# A nanobody on the helical face of a DUF1318 protein

The surface covered by this nanobody was mostly helical, mixing charged and polar side chains with a few hydrophobic ones. It belonged to a DUF1318 domain-containing protein from Pseudomonadota. All structures and binding outcomes here were computed, and none was measured in an assay.

Target sequence: MKTLIKACLLSLLLMTHATFAADLSTAKQQGWVGEQNNGYLGLVRSDAPADVKALLADVNAQRKAEFTQIARKNGIAEAEAARIFAREAETRTVPGNYIQNPAGGWVKK

Starting nanobody: DVQLVESGGGLVQPGGSLRLSCAASGRFIIRYVMGWFRQAPGKEREFIGAISPVGSFTYYAVSEKGRFTISRDNSKNTLYLQMNSLRPEDTAVYYCAAADEFDITTNEAEYEYWGQGTLVTVSS

Predicted complex (target, then binder):
């Protein structure tokens, strides 16, 4: 509750012009989203703010287009391209951000 | 590690066009989000735009208003910036950069590898 309250208050202070700090790096650092085994972002917590959910959807749509192009060029299924990427995404994830273990549970890296 | 070298800068008249290239060596750039930045004299470096690893998405800073086009040719390990309708305000050193990210980012701190820059001067 402490960190999430401070993030919400910070977002409120920044709302003088625009949509607030729902960028991917911040959303990962705050523990809202993480890297799934399937190559797409997932919600670590189901109670994420609406703007975080919208960001996740936008990023996943962009990823899907990218995986589709990879799949077409390599003659593989889109889901296979995404799963190949998932292994790289786990490697690239910074300490403190979330990844899925093989069983599908969330683990802080 | 990837090494990046920009080329194609020079003197151009207002209204003119210029195409910058960024040749990469050491690693294939298909792994990276690639971006273009510029730094005018006395100003902070500013983001121009970026392109996803296989090129399905490009993102541009609003200030460019459709005058610039980013493309990549992963088979030649090269990133491009086509600049049209150039203005004196576009005078700057132009940098290419690579981020070890899959998703497009405008955050300069996420770009790990940088070229040396190429000077573009737009003047009569």
């Amino acid at each position: 509750m402490k960190t999430l309250i401070k993030a919400c208050l910070l977002s409120l202070l920044l709302m003088t012009h625009a949509t607030f700090a729902a960028d991917l790096s911040t959303a990962k650092q705050q523990g809202w989203v993480g890297e799934q085994n399937n190559g797409y972002l997932g919600l670590v917590r189901s109670d994420a703010p609406a703007d975080v959910k919208a960001l996740l959807a936008d990023v996943n749509a962009q990823r899907k287009a990218e995986f589709t192009q990879i799949a077409r060029k390599n003659g593989i299924a889109e889901a296979e391209a995404a799963r190949i990427f998932a292994r790289e995404a786990e490697t690239r994830t910074v300490p403190g951000n979330y990844i899925q273990n093989p069983a599908g549970g969330w683990v802080k890296k | 590690d990837v090494q990046l070298v920009e080329s194609g800068g020079g003197l151009v008249q207002p209204g003119g066009s210029l195409r910058l290239s960024c040749a990469a060596s050491g690693r294939f750039i298909i792994r990276y989000v690639m971006g273009w930045f510029r730094q005018a004299p006395g100003k902070e470096r500013e983001f121009i735009g970026a392109i996803s690893p296989v090129g399905s998405f490009t993102y541009y800073a609003v200030s460019e208003k459709g005058r610039f086009t980013i493309s990549r040719d992963n088979s030649k390990n090269t990133l491009y910036l086509q600049m049209n309708s150039l203005r004196p305000e576009d005078t700057a050193v132009y940098y290419c950069a690579a981020a070890d990210e899959f998703d497009i980012t405008t955050n300069e701190a996420e770009y790990e590898y940088w070229g040396q820059g190429t000077l573009v001067t737009v003047s009569s």

Residues are numbered sequentially along each chain, without an antibody numbering scheme. In the starting model, the binder's CDR2 loop lay against target residues from Gln62 to Ile70, and CDR1 approached Glu88 and Arg92. CDR3 reached both regions, as well as the target's Leu24 and Val59. Each variant was built on, and compared with, the best design so far, called the current lead.

## CDR2 and the helix around target Glu66

With asparagine in place of Phe57, the binder's predicted hold on the target was weaker. The phenyl ring had rested on the target's Gln62. The variant could not be placed reliably, so its contacts offered no explanation.

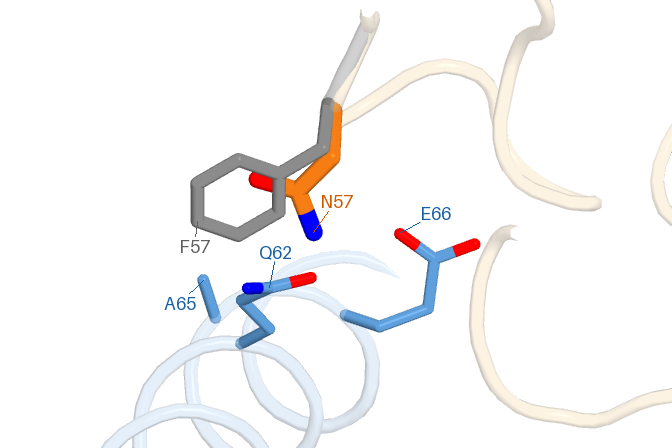
Asparagine (orange) in place of Phe57 (gray), laid onto the earlier pose, with target Gln62, Ala65 and Glu66 (blue). Here and below, any dashes link polar atoms that lie close in one sampled model; the text counts only contacts that most of the models share.

For histidine in place of Ser56, the computed binding outcome was a loss. Serine had fitted against the target's Ala65 and Glu66 and hydrogen-bonded to Glu66 and Gln69. No dependable pose emerged, but a ring may have been too bulky so close to the helix.

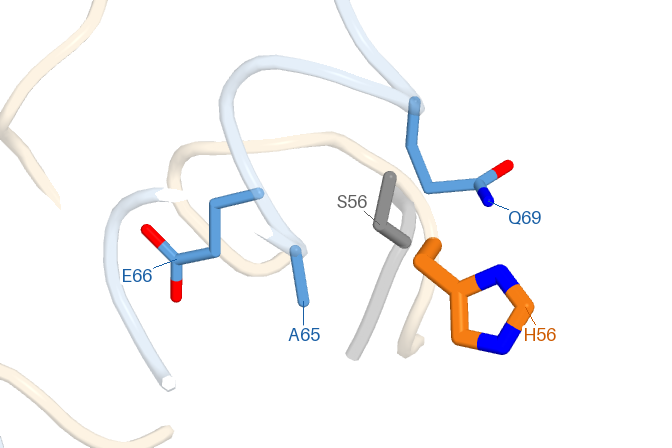
Histidine in place of Ser56, with target Ala65, Glu66 and Gln69.

The variant with histidine in place of Pro53 showed poorer predicted binding. Proline had only grazed the target's Glu66, and the new pose was uncertain. Because proline restricts the backbone, its contribution may have been to shape the loop.

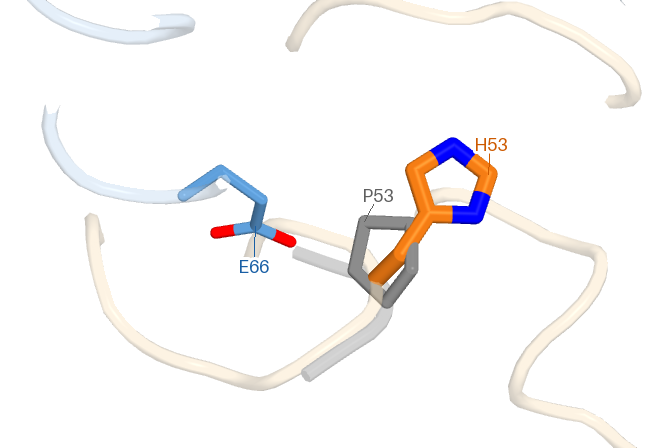
Histidine in place of Pro53, with target Glu66.

The takeaway for leucine in place of Val54 was that modelled binding deteriorated. Valine had touched the target's Glu66, Gln69 and Ile70, with backbone hydrogen bonds to the first two. Leucine kept the hydrophobic character, and without a trustworthy pose the loss went unexplained.

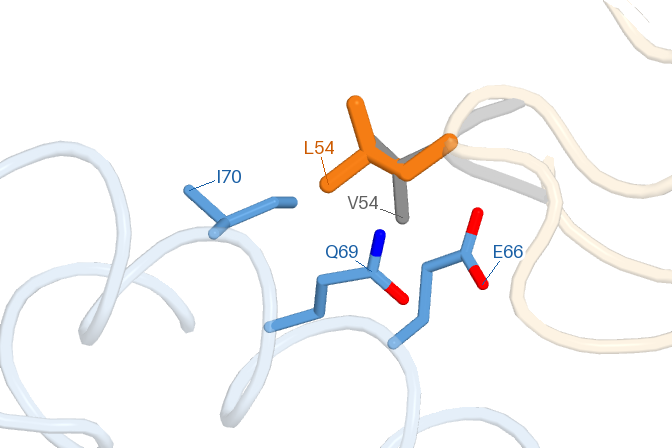
Leucine in place of Val54, laid onto the earlier pose, with target Glu66, Gln69 and Ile70.

With alanine in place of Ser56, the predicted hold was stronger, and this variant replaced the starting design as the current lead. The serine hydroxyl was gone, but alanine nestled against the target's Ala65, Glu66 and Gln69 and made a backbone hydrogen bond to Glu66. Burying a hydroxyl costs its bonds to water, so a snug methyl group may have been the better bargain.

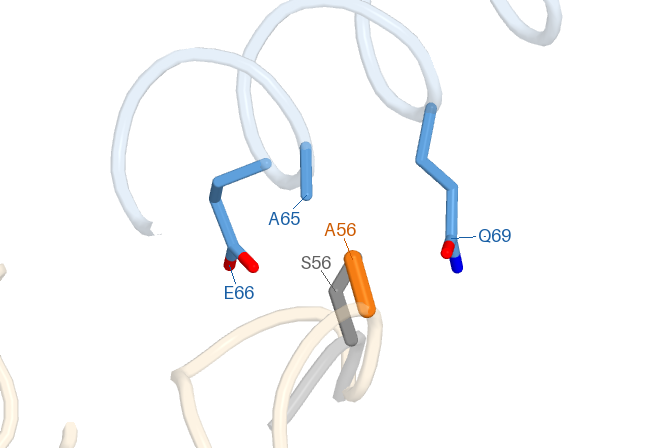
Alanine in place of Ser56, with target Ala65, Glu66 and Gln69.

Against the new lead, asparagine in place of Ser52 brought a large loss in predicted binding. Serine had hydrogen-bonded to the target's Glu66. Asparagine can also donate such bonds, but perhaps reached too far here; the model settled on no clear arrangement.

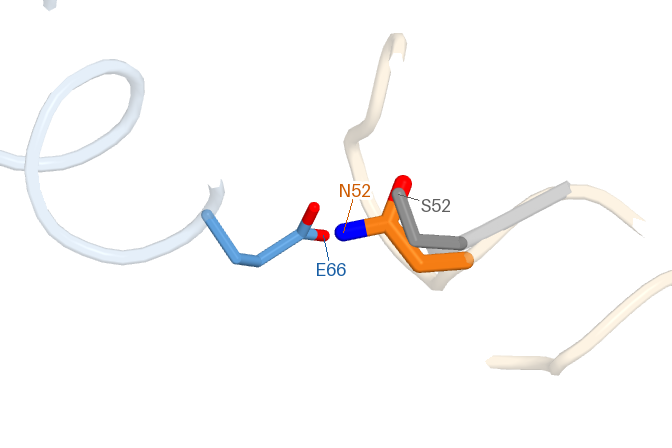
Asparagine in place of Ser52, laid onto the earlier pose, with target Glu66.

The variant with aspartate in place of Val54 showed far poorer computed binding. Its pose was unresolved, but valine's old position suggested a reason: a carboxylate there would face the target's negatively charged Glu66 and make a poor partner for its hydrophobic Ile70.

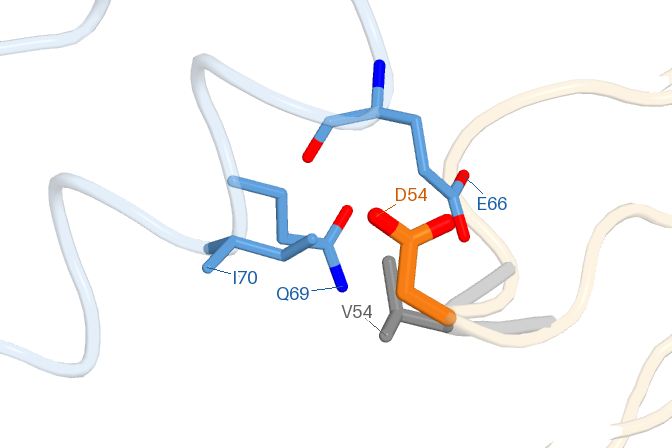
Aspartate in place of Val54, laid onto the earlier pose, with target Glu66, Gln69 and Ile70.

## The loops facing target Arg92 and Ile70

For tryptophan in place of Arg31, the takeaway was a sharp decline in expected binding. In the current lead, this arginine sat near the target's Arg92, so removing a like charge might have seemed helpful. The variant had no reliable pose, though a rigid indole may have fitted less readily than a flexible chain.

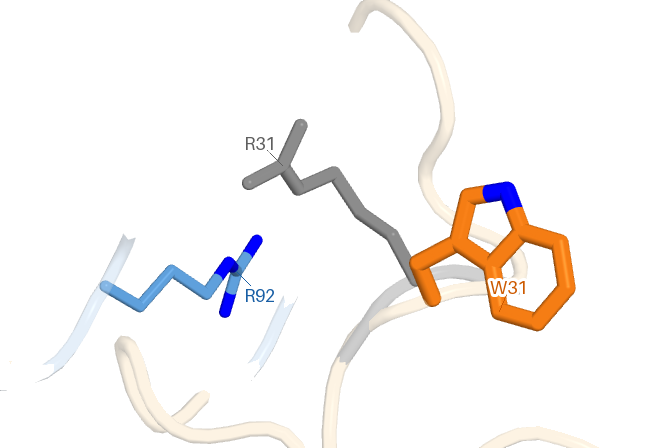
Tryptophan in place of Arg31, laid onto the earlier pose, with target Arg92.

With proline in place of Phe28 and histidine in place of Val54, the modelled hold was far stronger, and both mutations were carried forward. Neither residue at binder position 28 made lasting contact with the target. Histidine kept valine's backbone hydrogen bond to target Glu66 and its packing against Glu66 and Ile70, but lacked the contacts with Gln69. These differences did not explain the gain, and neither mutation could be credited alone.

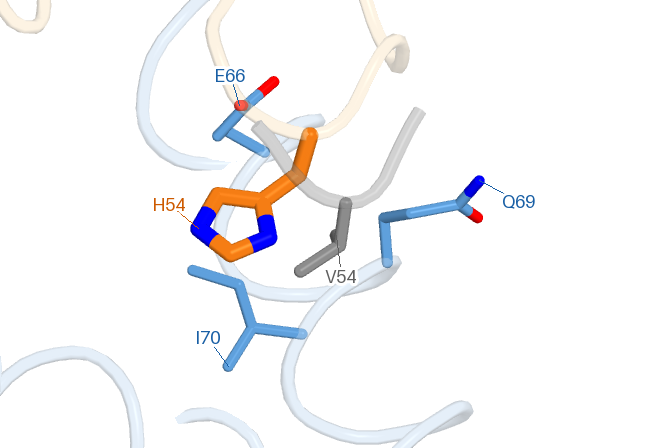
Histidine in place of Val54, with target Glu66, Gln69 and Ile70.

The predicted binding outcome for leucine in place of Phe102 was a gain, making this variant the current lead. In CDR3, phenylalanine had lain against the target's Arg63, Glu66, Phe67 and Phe85. Leucine kept Phe85 and exchanged the others for Glu88, Ala89 and Arg92, suggesting that a smaller, branched side chain suited that helical patch. The binder's Asp103 also came near a like charge, the target's Glu35.

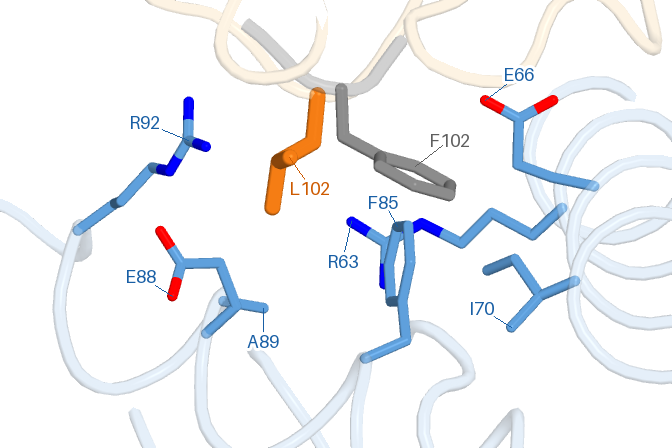
Leucine in place of Phe102, with target Arg63, Glu66, Ile70, Phe85, Glu88, Ala89 and Arg92.

The variant with leucine in place of Arg31 showed much poorer predicted binding. By now, arginine both packed against the target's Arg92 and made a backbone hydrogen bond to it. Leucine retained only the bond, and the binder's Ala56 lost touch with target Gln69. Arginine's packing apparently outweighed any repulsion between the two positive charges.

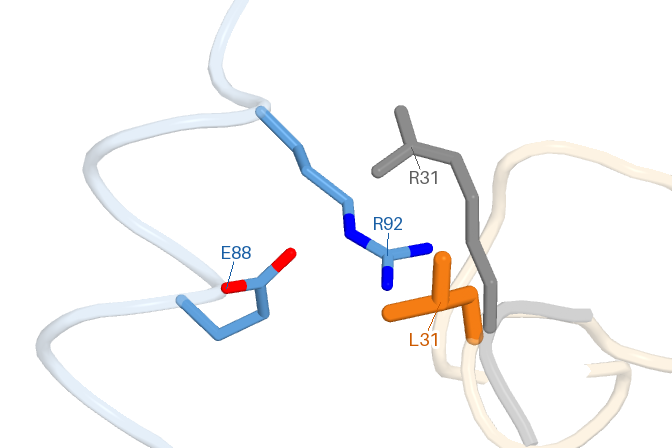
Leucine in place of Arg31, with target Glu88 and Arg92.

## The CDR2 turn and target Gln62

With glutamine in place of Gly55, computed binding deteriorated steeply. Glycine had just brushed the target's Glu66, and glutamine scarcely reached its Lys73. The binder shifted: its Phe57 gained contacts with target Glu66 and Gln69, and its Ile104 a backbone hydrogen bond to target Gln62. However, the binder's His54 lost its bond to Glu66 and its packing against Glu66 and Ile70. Glycine may have permitted a turn that glutamine could not easily adopt.

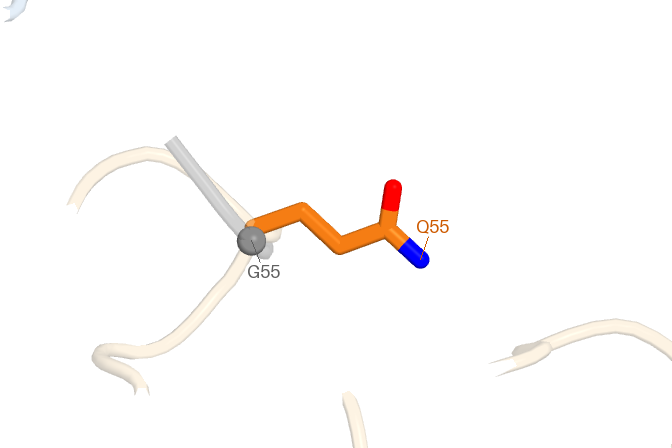
Glutamine in place of Gly55, with the old binder laid onto the new pose and no target residue close enough to draw.

With leucine in place of Phe57, the binder's expected hold was weaker. Leucine preserved the contact with the target's Gln62 and added one with Ala65. The contacts did not account for the loss, a reminder that touching more residues need not improve a design.

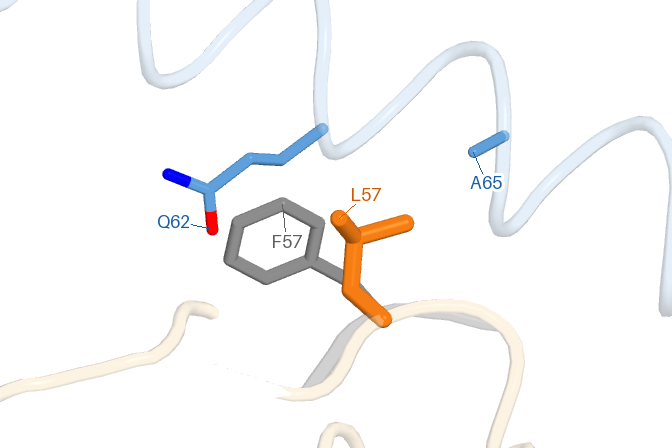
Leucine in place of Phe57, with target Gln62 and Ala65.

## Charged partners of target Arg63 and Arg92

For tryptophan in place of Asp103, the modelled binding outcome was a heavy loss. Aspartate had formed a salt bridge with the target's Arg63 while sitting against Leu24 and Val59. The variant's placement was uncertain, but losing the charge pair and adding so much bulk probably outweighed any relief from the target's nearby Glu35.

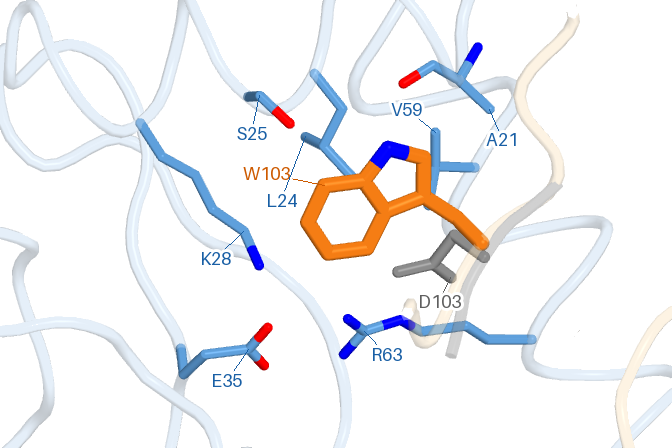
Tryptophan in place of Asp103, laid onto the earlier pose, with target Ala21, Leu24, Ser25, Lys28, Glu35, Val59 and Arg63.

The variant with glycine in place of Arg31 showed poorer predicted binding. Like leucine, glycine kept the backbone hydrogen bond to the target's Arg92 and lost the packing, again suggesting that the arginine side chain mattered. The contacts left it unclear why glycine cost less than leucine.

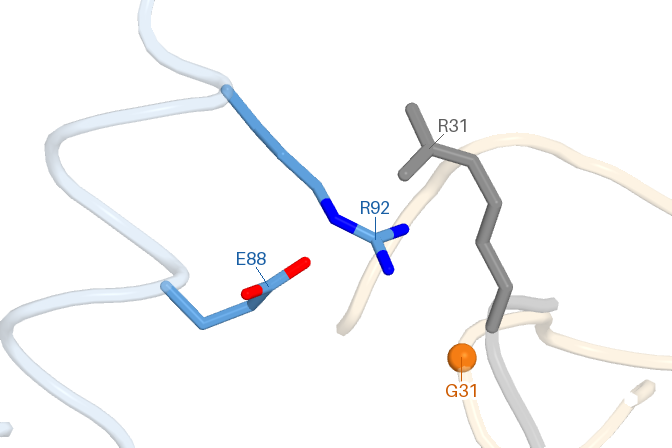
Glycine in place of Arg31, with target Glu88 and Arg92.

## CDR2 beside target Ala65

The takeaway for glutamate in place of Ala56 was that expected binding fell greatly. Alanine's close fit against the target's Ala65, Glu66 and Gln69 gave way to contact with Ile70 and a salt bridge with Lys73. In the shifted pose, binder residues Asp103, Ile104 and Glu110 gained packing against target Arg63, Gln62 and Asp23, respectively, but the binder's His54 again came away from Glu66 and Ile70. The new salt bridge seemingly could not repay the displacement of the loop.

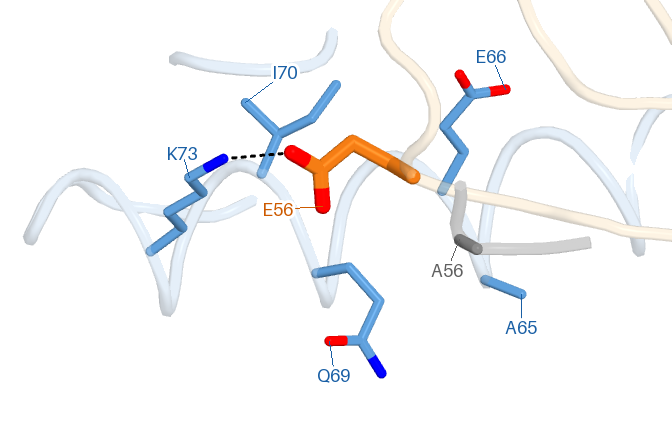
Glutamate in place of Ala56, with target Ala65, Glu66, Gln69, Ile70 and Lys73.

With asparagine in place of Phe57, now made on the current lead, the predicted hold was stronger, and the mutation was kept. Asparagine still rested against the target's Gln62 and added a hydrogen bond to its backbone, which a phenyl ring cannot supply. The same mutation had set back the starting design, so the intervening changes may together have positioned the amide to make this bond.

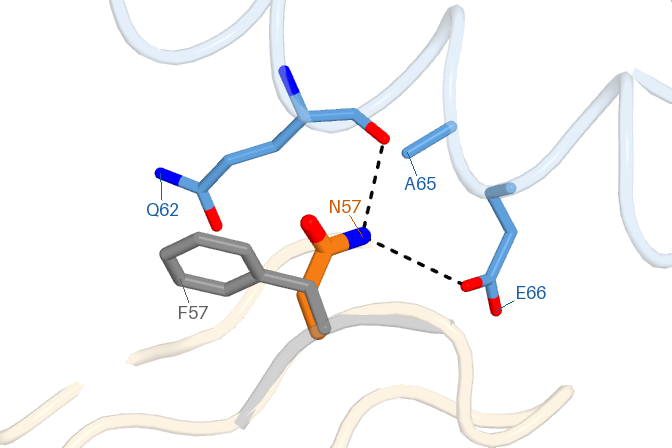
Asparagine in place of Phe57, with target Gln62, Ala65 and Glu66.

## The interface as a whole

This last variant was the best overall, with a confidently modelled interface and far better predicted binding than the start. It carried proline in place of Phe28, histidine in place of Val54, alanine in place of Ser56, asparagine in place of Phe57 and leucine in place of Phe102.

Final nanobody: DVQLVESGGGLVQPGGSLRLSCAASGRPIIRYVMGWFRQAPGKEREFIGAISPHGANTYYAVSEKGRFTISRDNSKNTLYLQMNSLRPEDTAVYYCAAADELDITTNEAEYEYWGQGTLVTVSS

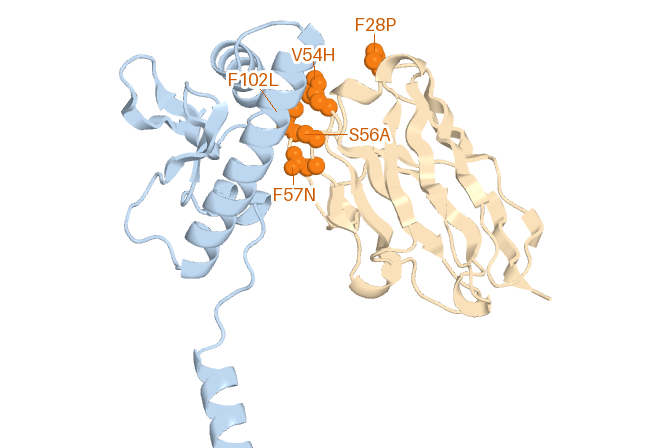
The final complex, with the target pale blue, the binder pale orange and side chains that differ from the start as orange spheres.

The predictions favored a CDR2 loop seated closely around the target's Glu66. On the binder, that meant a short hydrogen-bond donor at 52, proline at 53, glycine at 55 and a small nonpolar side chain at 56. Histidine at 54, favored in combination with proline at 28, covered target Glu66 and Ile70. An amide at binder position 57 suited target Gln62, though only in the later design.

In the other loops, the predictions favored the binder's Arg31, which packed against target Arg92 and, in the final model, formed a salt bridge with Glu88. They also favored a compact hydrophobic residue at 102 against target Phe85 and Ala89, and aspartate at 103 for target Arg63. The binder's Asp100 paired with target Arg92 but was never varied. The computed results argued against enlarging binder positions 52, 55 or 56, placing acidic side chains beside target Glu66, and exchanging the binder's Arg31 or Asp103 for hydrophobic bulk merely because a like charge lay nearby.